Client: What is the starting design, and how does it sit? It is a nanobody against the bacterial transcription factor NusG, numbered sequentially along each chain rather than by an antibody scheme.

Target: MALKWYIVQVYSGFESKVKAALDDRIASSMHPEKFGGVVVPTEEIVELVKGKRKTSSRKFYPGYILVRMELDDETWHVINDTAKVSGFLGGREKPAPLSDEEAESILQRMEAGKLKPQPKYFFEYGDEIRVIAGPFKNFNGTVEDVNPEKGKIKVLVSIFGRSTPVELEFVQVTKL

Starting nanobody: EVQLVESGGGLVQAGGSLRLSCVASGINISGHYMAWYRQPPGNERDWVATIGPKGTRYADSVKGRFTVSRDNAKNTLYLQMNSLEPEDTATYYCWDSLYNIWGQGTLVTVSS

Consultant: Every structure and binding outcome here is a computed prediction, with no assay behind it. The binder's Y33, in CDR1, hydrogen-bonds to target D23 and lies against I26, G36 and G37. In CDR2, P53 touches D23, K54 forms a salt bridge with D24, and R57 reaches the backbone of A27 and S29. Framework W47 covers target P32 and E33. In CDR3, W95 meets target L3, S97 meets G36, L98 rests on W5 and L107, and Y99 hydrogen-bonds to E111.

Client: Would the Y33L mutant lose its grip?

Consultant: Yes, its predicted grip loosens sharply, and no reliable pose emerges. Leucine lacks the hydroxyl that bonds to target D23 and the flat ring that covers G36 and G37, and either loss could matter.

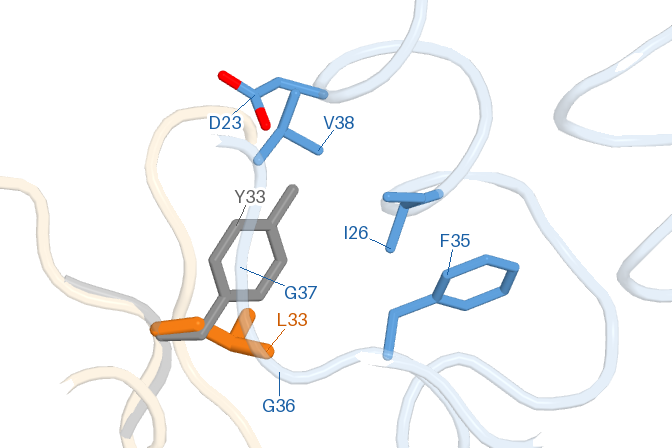
Y33L laid onto the parent's pose near target D23, I26, G36 and G37, with the old side chain gray, the new one orange and target residues blue. Only one of the repeated predictions is pictured each time, with dashes for its possible hydrogen bonds; the description keeps to bonds found in a majority of the models.

Client: How does binding shift, if at all, with K54Y?

Consultant: Predicted binding shifts far downward, with no dependable placement. Tyrosine cannot make the salt bridge to target D24, and its ring may be too bulky against that helix.

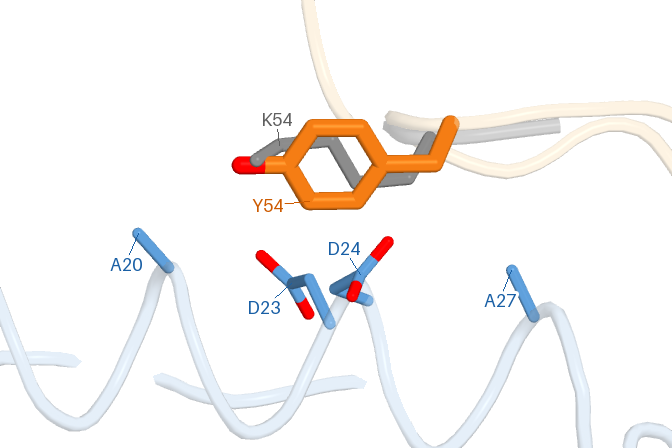
K54Y beside target A20, D23, D24 and A27.

Client: Say what R57K does to the interaction.

Consultant: It tightens the modelled interaction, and this mutant becomes the parent sequence. Arginine bonds to the target backbone at A27 and S29; lysine bonds at M30 instead and still touches P32, although binder W47 loses P32. The slimmer side chain may suit this loop's carbonyls better.

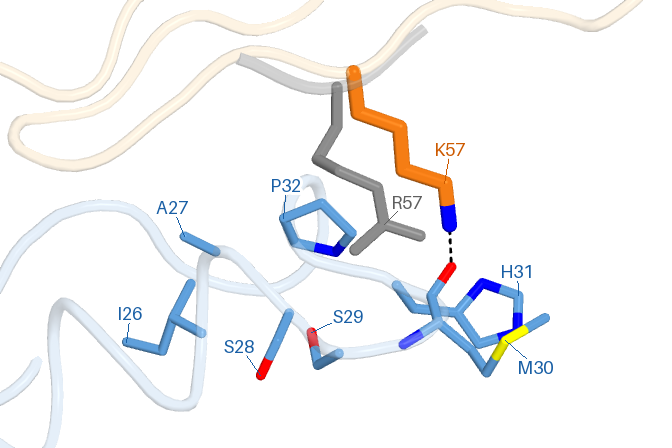
R57K near target A27, S29, M30 and P32.

Client: Does Y33W enhance binding?

Consultant: No, it greatly reduces predicted binding, leaving no trustworthy pose. Tryptophan is aromatic too, but larger, and probably cannot offer target D23 a hydrogen bond from the same spot.

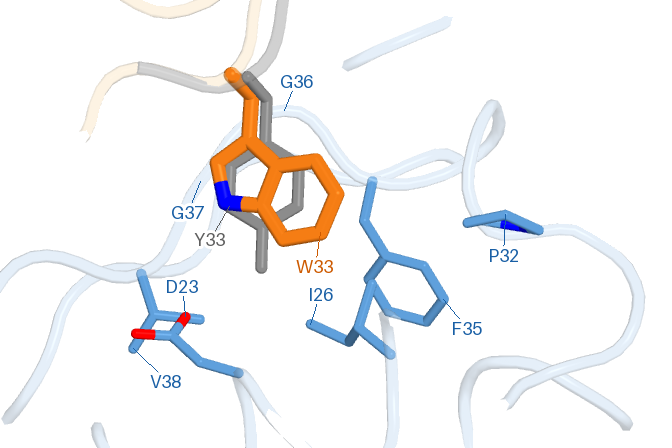
Y33W among target D23, I26, G36 and G37.

Client: Does P53W+L98Y compromise binding relative to the parent sequence?

Consultant: Yes, severely in the prediction, and the pose is uncertain. In the parent, binder P53 touches target D23, while L98 rests on W5 and bonds through its backbone to G36 and R68. Either larger ring might crowd its site, but their effects cannot be separated.

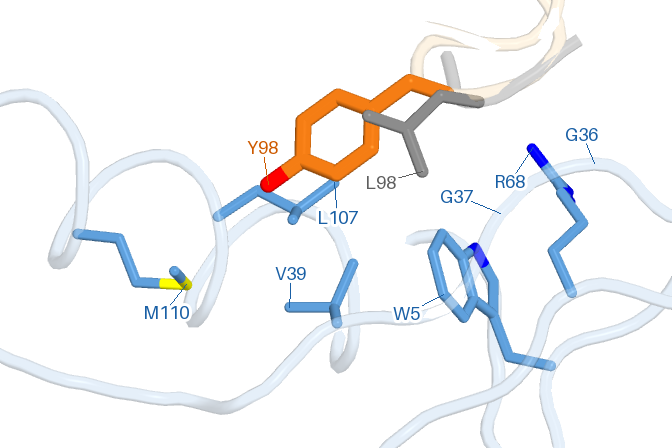
L98Y laid onto the parent's pose near target W5, G36, R68 and L107.

Client: What would you expect G52T to do to binding strength?

Consultant: Probably strengthen it, so it joins the parent sequence. Glycine makes no lasting contact, and threonine only grazes target A27. However, binder Y33 gains F35 and K57 gains a bond to the S29 backbone, suggesting that threonine steadies CDR2 and its neighbours.

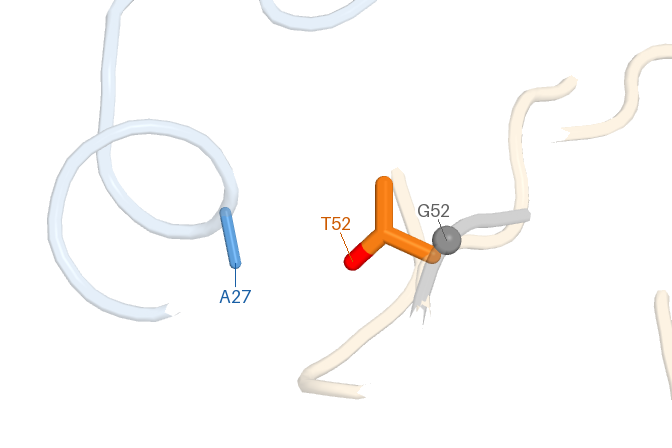
G52T beside target A27.

Client: Would the S97D mutant lose its grip?

Consultant: Yes, its computed grip loosens greatly. Serine only brushes the target, whereas aspartate presses on G36 and makes a salt bridge and a backbone hydrogen bond with R68. But binder L98 loses its own bond to R68, so the new pairing may come at the expense of the loop's fit.

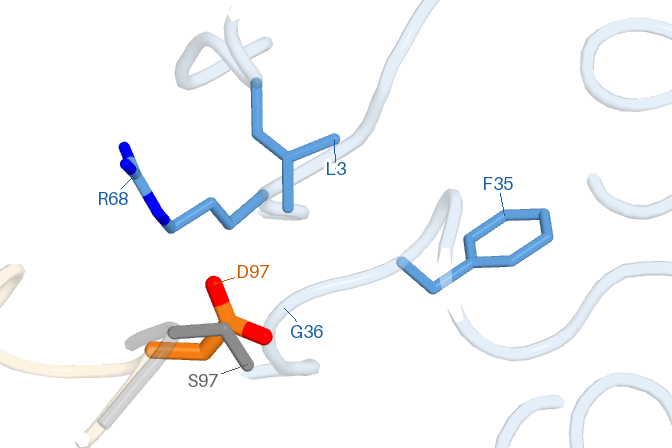
S97D near target L3, F35, G36 and R68.

Client: How does binding shift with K54G+Y99R?

Consultant: It shifts upward in the prediction, and both mutations enter the parent sequence. Glycine gives up the salt bridge to target D24, while arginine keeps tyrosine's contact with L107 and adds a salt bridge to E104. Binder T52 now bonds to the D23 backbone, and W47 and T50 meet P32, though K57 loses its M30 bond. CDR2 may be settling closer, but neither mutation can take the credit alone.

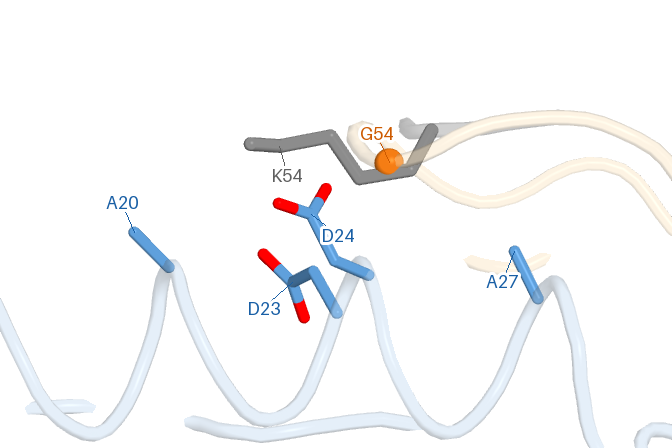
K54G beside target A20, D23, D24 and A27.

Client: Say what G54W does to the interaction.

Consultant: It loosens the predicted interaction considerably. Where glycine skims the helix, tryptophan lies on target A20, D23 and D24. Yet binder T52 loses its D23 bond and A27 contact, and P53 loses D23, as though the ring props the loop away.

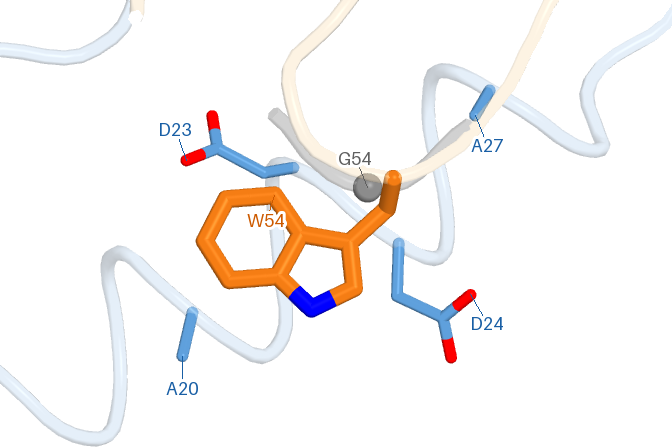
G54W against target A20, D23, D24 and A27.

Client: Does L98W enhance binding?

Consultant: No, modelled binding falls steeply. Tryptophan keeps target W5 and the G36 backbone bond and adds V39 and L107. The backbone bond to R68 passes to binder S97, which also engages G36, and T52 loses A27. These contacts do not readily explain so large a drop.

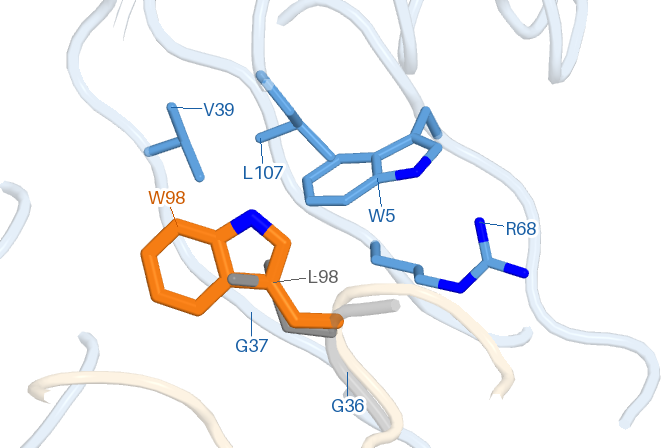
L98W among target W5, G36, V39, R68 and L107.

Client: Does Y33L+T52P compromise binding?

Consultant: Yes, heavily by the prediction, with no convincing pose. Both side chains that hydrogen-bond to target D23 are gone. Y33L is very damaging alone in an earlier parent, so proline's share is unknown.

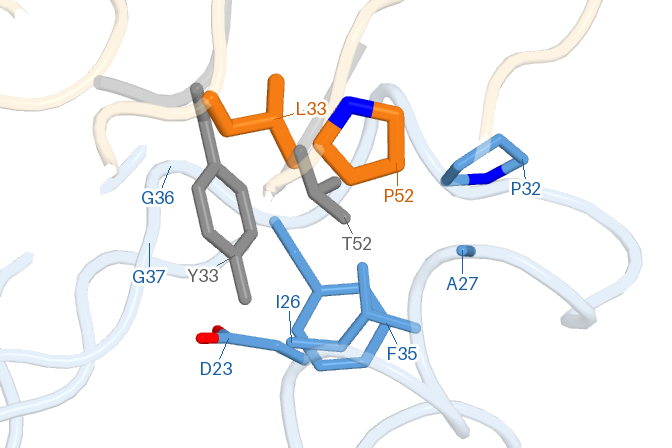
Y33L+T52P near target D23, I26, A27 and G36.

Client: What would you expect from Y33S+N100G?

Consultant: Probably much weaker binding. Serine touches target G36 and bonds to it backbone to backbone, but gives up D23, I26, F35 and G37. Binder position 100 only grazes R68 either way. New bonds form to target K19, M30 and R68, while binder T52 loses D23 and A27, and W47 loses P32. Losing tyrosine is the likelier cause, though it is not isolated here.

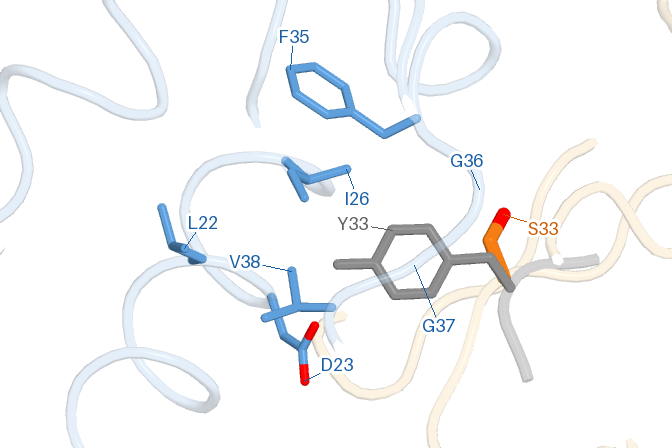
Y33S near target D23, I26, F35, G36 and G37.

Client: Would the T52G+S97L mutant lose its grip?

Consultant: Yes, its predicted grip is far looser. Glycine forfeits threonine's contacts with target D23 and A27, while binder Y33 loses F35 and T50 loses P32. Leucine meets G36 and bonds through its backbone to R68, but L98 loses that bond, as with S97D. Both mutations may contribute.

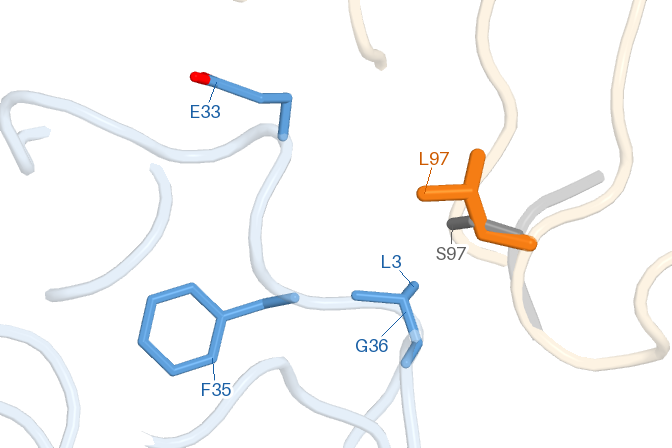
S97L near target L3, E33, F35 and G36.

Client: How does binding shift with Y33D+T56V?

Consultant: Computed binding shifts steeply downward. Aspartate keeps target G36 and G37 and bonds to the G37 backbone, but abandons I26 and F35 and puts a negative charge near D23. Binder position 56 just brushes A27 as either residue, and T52 loses A27. Repulsion and the missing ring plausibly outweigh new CDR3 contacts with G36 and G37, though valine's part is unresolved.

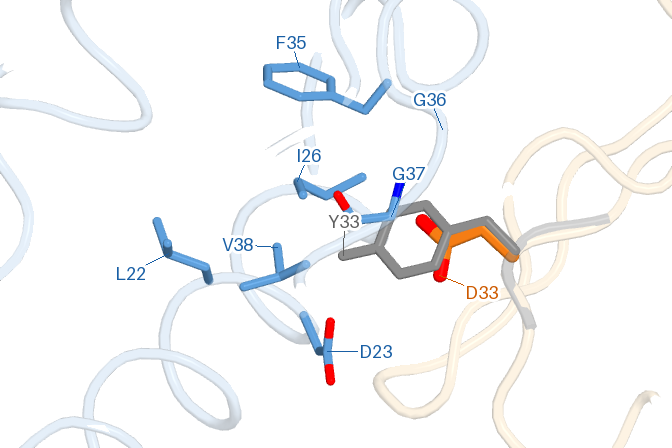
Y33D near target D23, I26, G36 and G37.

Client: Say what G54Y does to the interaction.

Consultant: It loosens the modelled interaction greatly. Tyrosine lies on target D23 and D24, and binder L98 gains G37, but T52 loses D23 and A27, and W47 loses P32. As with tryptophan, a ring here seems to displace the rest of CDR2.

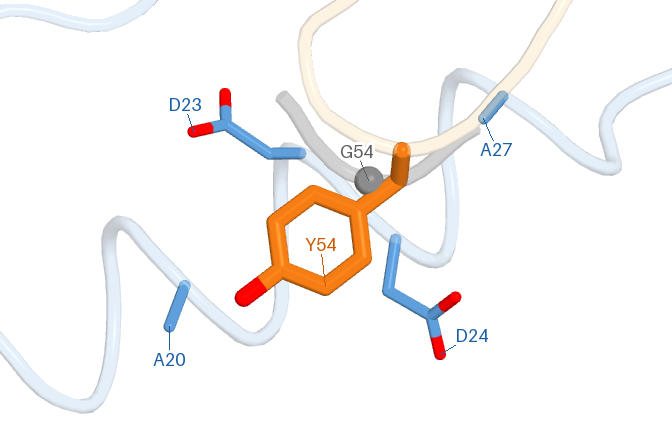
G54Y against target A20, D23, D24 and A27.

Client: Does Y33I+S97D enhance binding?

Consultant: No, predicted binding drops sharply, and no reliable pose is found. Isoleucine cannot reproduce tyrosine's bond to target D23, and S97D is already unfavorable alone. Their individual shares are unclear.

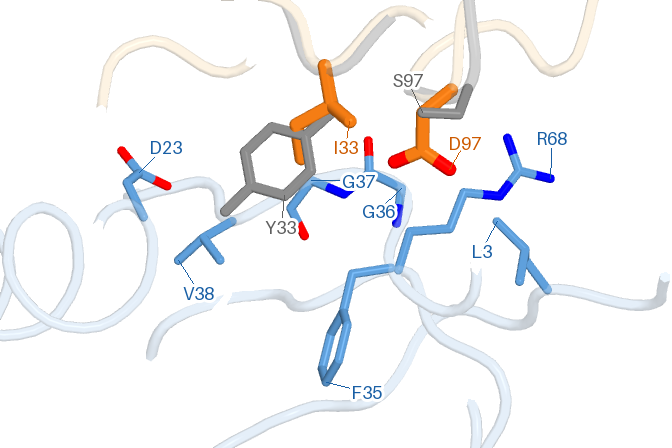
Y33I+S97D laid onto the parent's pose near target D23, G36, G37 and R68.

Client: Which design is best overall?

Consultant: The one carrying G52T+K54G+R57K+Y99R. It is predicted to bind far better than the start, with a confidently modelled interface.

Final nanobody: EVQLVESGGGLVQAGGSLRLSCVASGINISGHYMAWYRQPPGNERDWVATITPGGTKYADSVKGRFTVSRDNAKNTLYLQMNSLEPEDTATYYCWDSLRNIWGQGTLVTVSS

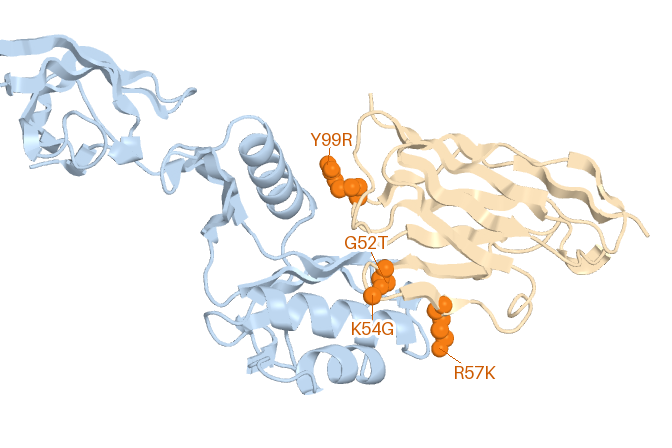
The whole final complex, with the target pale blue, the binder pale orange and the side chains that differ from the start as orange spheres.

Client: What does this target want from a binder?

Consultant: The predictions favor tyrosine at binder position 33, bonding to target D23 while covering I26 and F35 through G37. In CDR2 they favor threonine at 52 against the helix, proline retained at 53, and lysine at 57 for the target's loop backbone, with W47 and T50 on P32. Glycine at 54 is favored together with arginine at 99, which reaches target E104 and L107. Elsewhere in CDR3, the favored design keeps W95 on target L3, a small serine at 97, and leucine at 98, resting on W5 with backbone bonds to G36 and R68.

They disfavor every replacement tried for Y33, aromatic rings at 54 and 98, and aspartate at 97. Extra contact at one position is a poor guide here, because it often comes with neighbouring residues losing their hold.